# Fitting a minibinder to a SnoaL-like domain

The surface this binder covers is a stretch of helix, the loop leading into it, and a glutamate from another helix nearby. It belongs to a bacterial SnoaL-like domain-containing protein, and it mixes aromatic rings and glycines with polar side chains.

Target sequence: MSAADNKALVTAFYEQAFNDYQPEAAAAAHLGESYTQHNPEAHDGPQAFVGYVHWLRGQFPDLRLDIKRVIAEGDLVVTHSNLHLKPGDRGMAVADFWRVADGKIVEHWDVIQEVPEKSANDNTMF

Starting minibinder, 87 residues: SERRRRIEKRIMLIEMFLKQLRRMLEDPDDKSAPWVVNYIIEQLDIRLGYSEEEIWEIMADPEARKRLIKRLIEIVKEKLAEEEAKL

Here is the predicted structure of the unmutated complex.
Amino acid sequence: MSAADNKALVTAFYEQAFNDYQPEAAAAAHLGESYTQHNPEAHDGPQAFVGYVHWLRGQFPDLRLDIKRVIAEGDLVVTHSNLHLKPGDRGMAVADFWRVADGKIVEHWDVIQEVPEKSANDNTMF
Amino acid sequence: SERRRRIEKRIMLIEMFLKQLRRMLEDPDDKSAPWVVNYIIEQLDIRLGYSEEEIWEIMADPEARKRLIKRLIEIVKEKLAEEEAKL
């Protein structure tokens, strides 16, 4: 698949799982069976991803993922997102790295930071 | 301090788990509950002797589900107290 195809795949997956609240469908359609997870607080596999989304949505029923930019090179896709847990909150800044193989997302890394109230500069994190 | 901040974050996470378990106990029709229960068990490394598949089977029976959730609430309360004691 091309880099453009990989970007579209990851974007559709992330939107479906989080914003449409359809993590089972998103995982079934787009995650590989192996789905290797590098976040030290999460487990491998599509079922762990689905469980995480259900847990998060149960805690924050109005969460919204705002994907700010997506880049891709080869089999890697990077999403830079603002995850809002509640309407109007500053939320989290999330950088996600996704590896795509054979039309499926098979590997994930992330870095997550709370968006602070104060900044040393006049810019947003986005 | 960094150590205190990490402990406080873990306490908040465990409190969220406890809140969700209590909510699921009061809402027997929440179809997300088996997913959330398995997630909590994994995140806190709770050793009940059940596979994920067995948890799904337990959660499908209303009375067994209630008993499991009540047991999990007690286990998670113990883990919360252990973390609080580190402060």

Every structure and binding outcome here comes from computation, with nothing measured.

At the start, binder helix 1 lays L13, M16, F17 and Q20 against target W55. On helix 2, S32, W35, V36 and Y39 follow the target helix, while E42 and Q43 reach the loop. Each design adds substitutions to the best design so far, the incumbent.

## The target loop and the helix beside it

E42Q is predicted to enhance target binding greatly. This helix 2 position rests against target H43 as either glutamate or glutamine. Elsewhere, binder M16 gains a backbone hydrogen bond to target Q59 and packing against F60, and binder R23 bonds to the backbone of target G58. Binder Q20 loses its bond to the W55 backbone.

Glutamine keeps the shape of glutamate without the charge, which may suit a loop that carries the target's acidic E41. E42Q is carried forward.

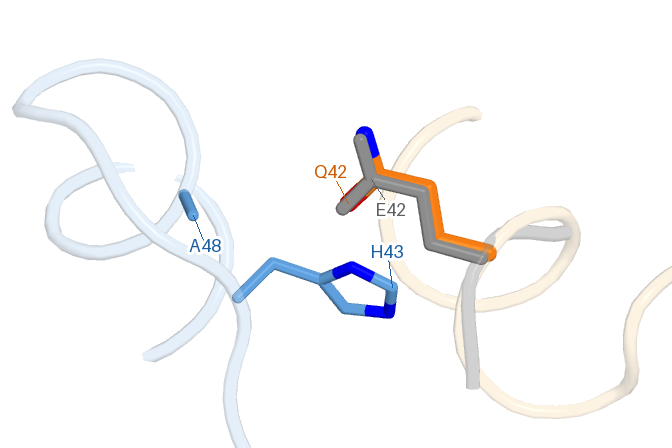
E42Q beside target H43 and A48, with the old side chain gray, the new one orange and target residues blue. Each close-up shows one of several predicted models, with close polar atoms joined by dashes; the text goes by what most predictions agree on, which may be fewer bonds.

K19R with W35Y is expected to weaken the complex severely. On helix 1, K19 has no stable contact, and arginine only grazes target Q59. On helix 2, W35 hydrogen-bonds to target E24 and lies across E24, Q47, V50, G51 and H54. Tyrosine gives up the bond and the Q47 and G51 contacts. The smaller ring is a plausible cause, though this pair cannot separate the two effects.

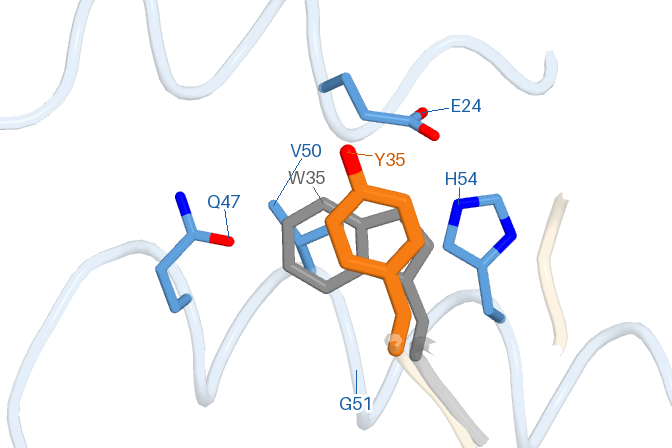
W35Y among target E24, Q47, V50, G51 and H54.

## Around the binding face

The L18I, I41L variant is a stronger binder than the incumbent in the prediction. Neither position, on helices 1 and 2 respectively, holds a target contact before or after, so contacts do not explain the gain. Moving a side chain's branch point might adjust the binder's own packing. Both substitutions stay.

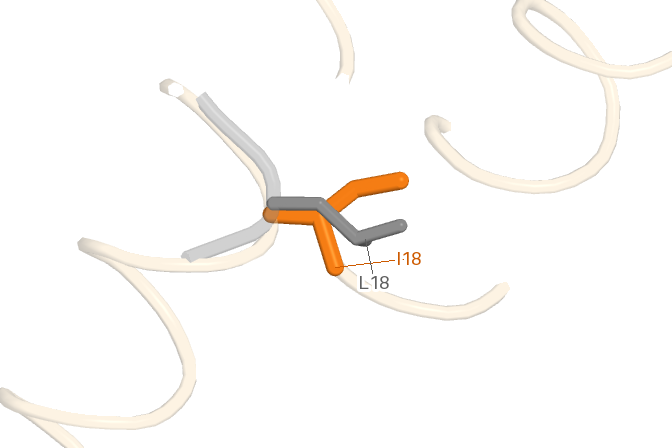
L18I, with no target residue near enough to draw.

I18L, Q42F and R67K together likely make a much looser binder. In the incumbent, Q42 touches target H43, while I18 and helix 4's R67 make no lasting contact. The variant cannot be placed reliably on the target, so its contacts are unknown. A bulky phenylalanine may fit poorly by the loop, but the reversion at 18 or the change at 67 could also matter.

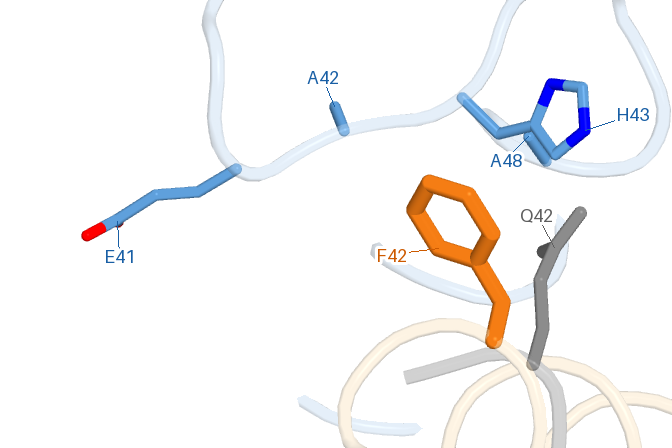
Q42F with target E41, A42, H43 and A48.

A81E is classed as neutral for predicted affinity. This helix 4 position engages the target as neither alanine nor glutamate, which may be why the added charge is tolerated. The incumbent stands.

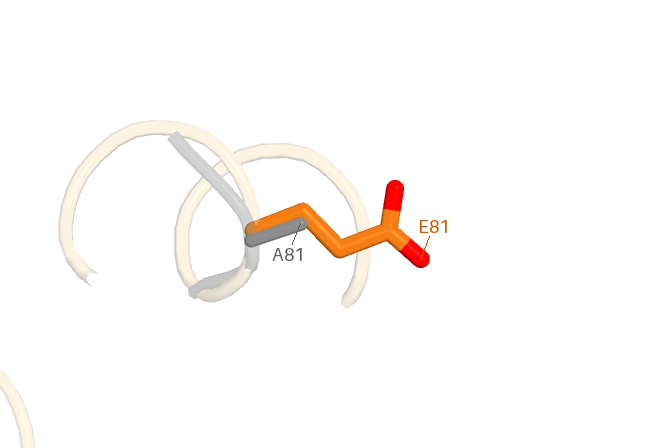
A81E, with no target residue in drawing range.

With N38L, modelled target binding is preserved. The helix 2 asparagine has no regular partner on the target, and leucine merely brushes Q47, probably burying too little surface to matter alone. It is not adopted here.

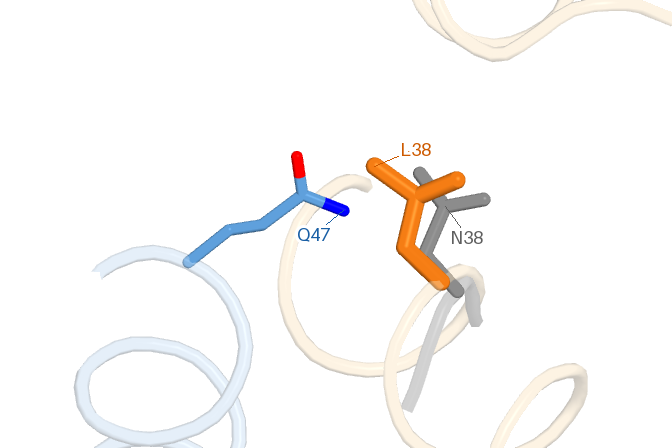
N38L near target Q47.

M24F, N38L and A81E together are expected to strengthen the complex. L38 again brushes target Q47, while positions 24, on helix 1, and 81 remain out of contact. Binder M16 loses its bond to target Q59 and its packing on F60, and binder Q20 loses its hydrogen bond to W55.

These contacts do not account for the improvement. N38L and A81E are each neutral alone, so either M24F or the combination may be responsible. All three enter the incumbent.

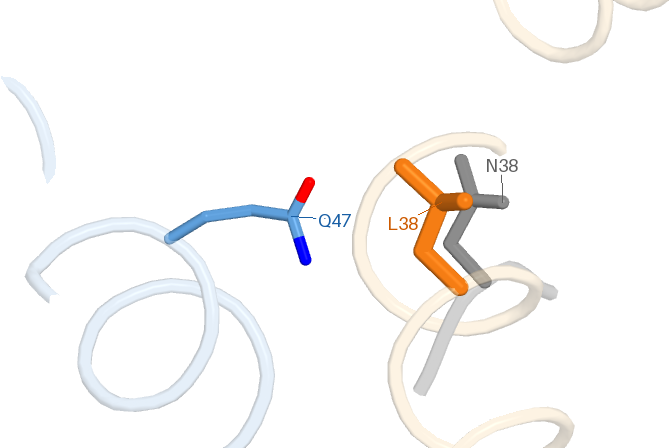
N38L, as part of the triple substitution, near target Q47.

## Along the target helix and back to the loop

The Y39K, E52K variant is predicted to be a far weaker binder than the incumbent. Binder Y39 ordinarily lies on target G51, Y52 and W55, and binder E52, on helix 3, now touches target Q47. No dependable bound structure emerges for the variant. Lysine would bring a charge to an aromatic patch at 39 and reverse one at 52, and either could hurt.

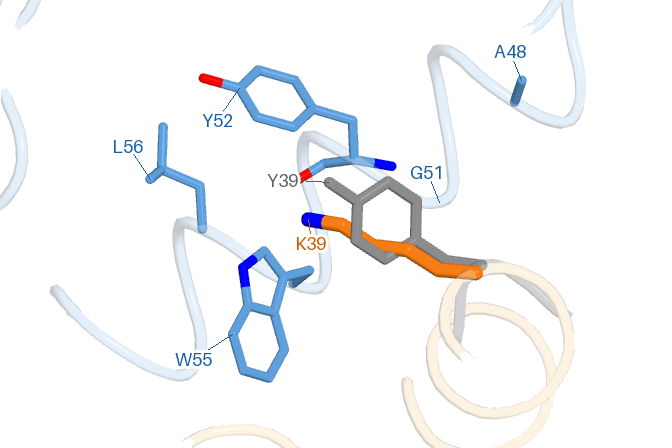
Y39K, laid onto the earlier design's pose, with target A48, G51, Y52, W55 and L56.

Y39I with Q43E likely loosens binding a great deal. The pair replaces both the ring at 39 and the helix 2 glutamine that hydrogen-bonds to the backbone of target E41. Again, the variant's placement is too uncertain to read. Isoleucine lacks a flat face, and glutamate cannot donate a hydrogen bond as glutamine does, so both are suspects.

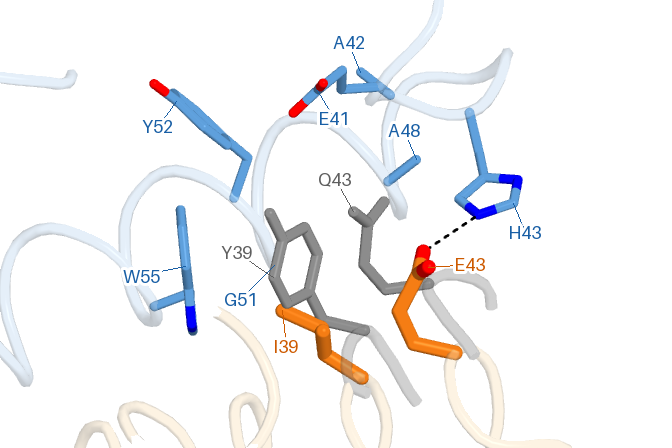
Y39I and Q43E with target E41, A42, H43, A48, G51, Y52 and W55.

K66R comes out as affinity-neutral in the computation. It keeps a positive charge on helix 4, where neither side chain has a persistent target contact. The incumbent is unchanged.

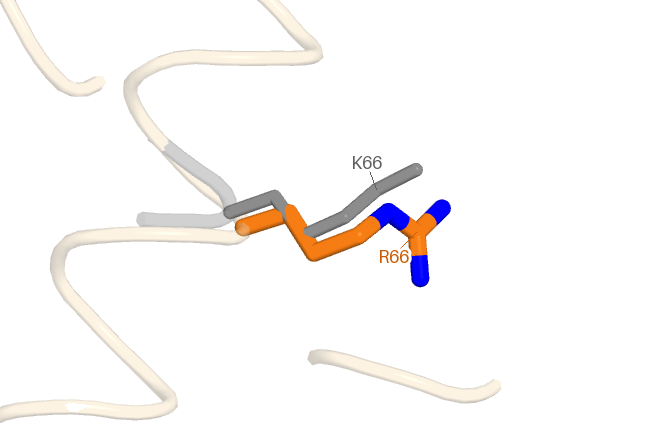
K66R, with no target residue close enough to show.

With F17W and Q43D, predicted target binding is diminished. Position 17 on helix 1 still packs against target W55. The shorter aspartate at 43 trades the bond to the E41 backbone for hydrogen bonding and packing with target H43.

Elsewhere, binder M16 regains its backbone bond to target Q59 but leaves W55, binder Q20 bonds to the backbone of target H54, and binder Y39 reaches H43. The new contacts apparently fail to make up for the old, though neither substitution can be singled out. Both are dropped.

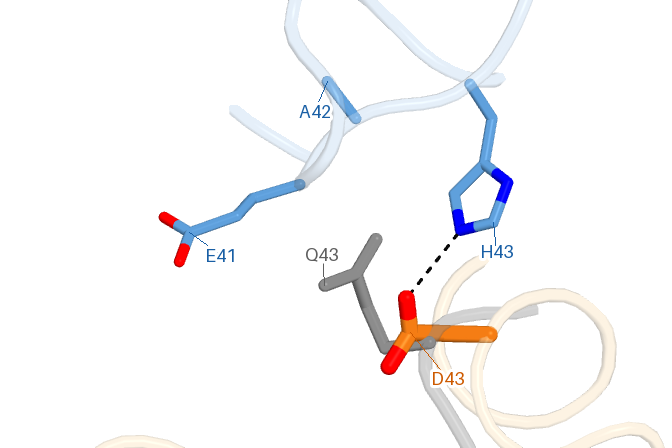
Q43D beside target E41, A42 and H43.

## The aromatic contacts and their surroundings

W35Y alone is expected to weaken the complex. Tyrosine keeps the packing against target E24, V50 and H54, but loses Q47 and the hydrogen bond to E24. Tryptophan seems to suit this site because its broad indole covers the helix while offering an NH to the glutamate. The loss is smaller than when K19R accompanies it, but the incumbent has also changed, so the difference cannot be pinned on K19R. W35 stays.

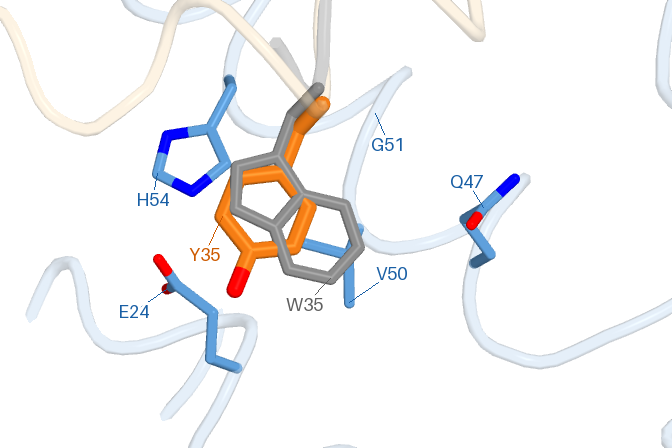
The single substitution W35Y with target E24, Q47, V50, G51 and H54.

The F17Y, E52H variant is about level with the incumbent in computed binding. The ring at 17 still meets target W55, histidine at 52 still meets target Q47, and binder Q43 adds a hydrogen bond to target H43. Retained packing may explain the tolerance, but neither substitution is kept.

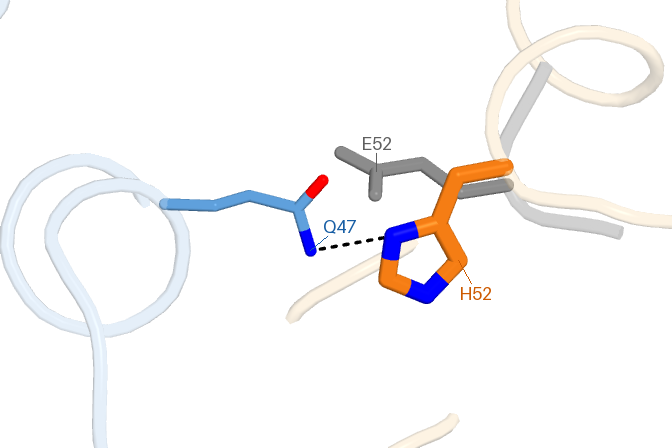
Binder substitution E52H next to target Q47.

E15Q, K66R and I75V likely leave the binder neither tighter nor looser. Position 15 on helix 1 and the other two on helix 4 lack stable target contacts in either form. These conservative changes are left behind.

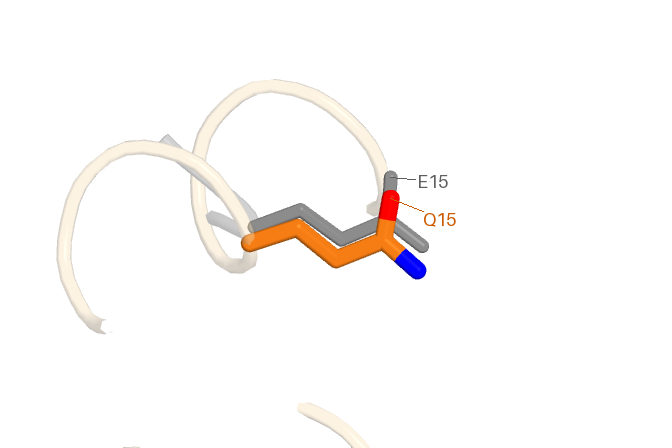
E15Q, with no target residue near enough to appear.

Y39L is classed as strongly affinity-reducing in the prediction. Leucine still touches target W55 but loses G51 and Y52. Glycine has no side chain, so G51 leaves an open patch on the helix that a flat ring can probably cover better than a branched chain. This design isolates position 39, and that reading also fits the losses in the lysine and isoleucine designs. Tyrosine remains.

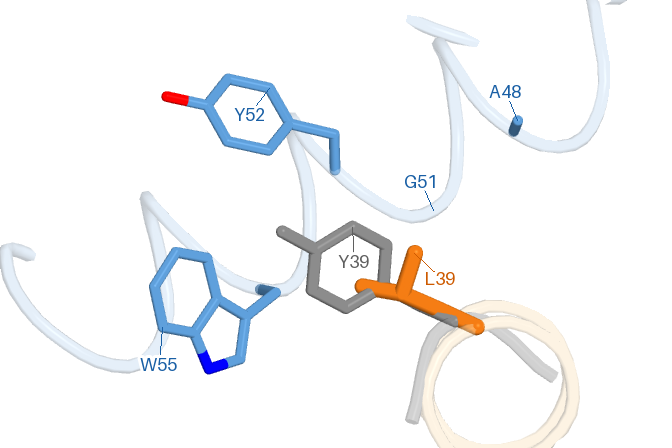
Y39L with target A48, G51, Y52 and W55.

With Q20R and R22Y, both on helix 1, modelled target binding is about the same. Like the glutamine, R20 packs against target W55 and hydrogen-bonds to Q59. It adds bonds to the backbone of H54 and W55 and packing against G58, while position 22 stays out of contact. The cost of ordering and desolvating arginine may offset its new bonds, or R22Y may mask a gain. The incumbent holds.

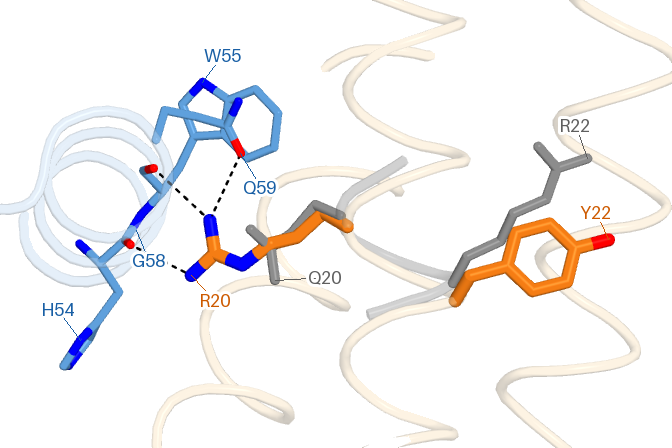
Q20R and R22Y with target H54, W55, G58 and Q59.

## The whole interface

The best design carries L18I, M24F, N38L, I41L, E42Q and A81E. It is predicted to bind far better than the start, and its interface is modelled with confidence.

Final sequence: SERRRRIEKRIMLIEMFIKQLRRFLEDPDDKSAPWVVLYILQQLDIRLGYSEEEIWEIMADPEARKRLIKRLIEIVKEKLEEEEAKL

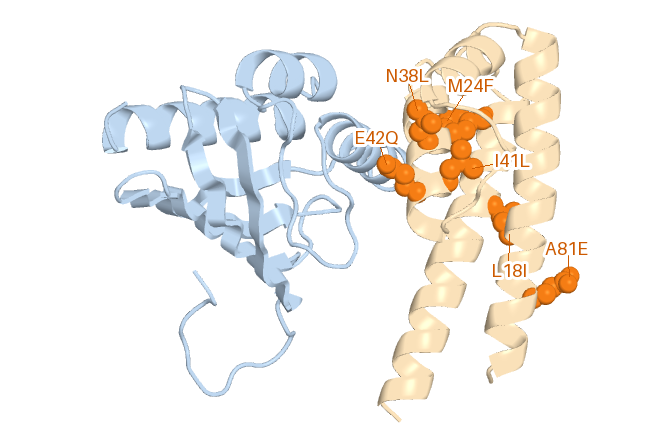
The final complex, with the target pale blue, the binder pale orange and side chains that differ from the start as orange spheres.

The predictions favor a binder that lays aromatic rings on the target helix: tyrosine at 39 over target G51, Y52 and W55, and tryptophan at 35 across Q47, V50 and H54, with a hydrogen bond to E24. Binder L13, M16, F17 and V36 surround target W55 with nonpolar surface, and Q20 adds packing and a bond to Q59. Tyrosine at 17 and arginine at 20 appear tolerable in the pairs tried.

At the target loop, the predictions favor neutral glutamines at binder positions 42 and 43, with the cleaner evidence at 42. They argue against shrinking W35, removing the ring at 39 or keeping glutamate at 42. Less certainly, they also disfavor phenylalanine at 42 and acids at 43. Changes outside the direct contacts can improve predicted binding, while extra hydrogen bonds are no guarantee of it.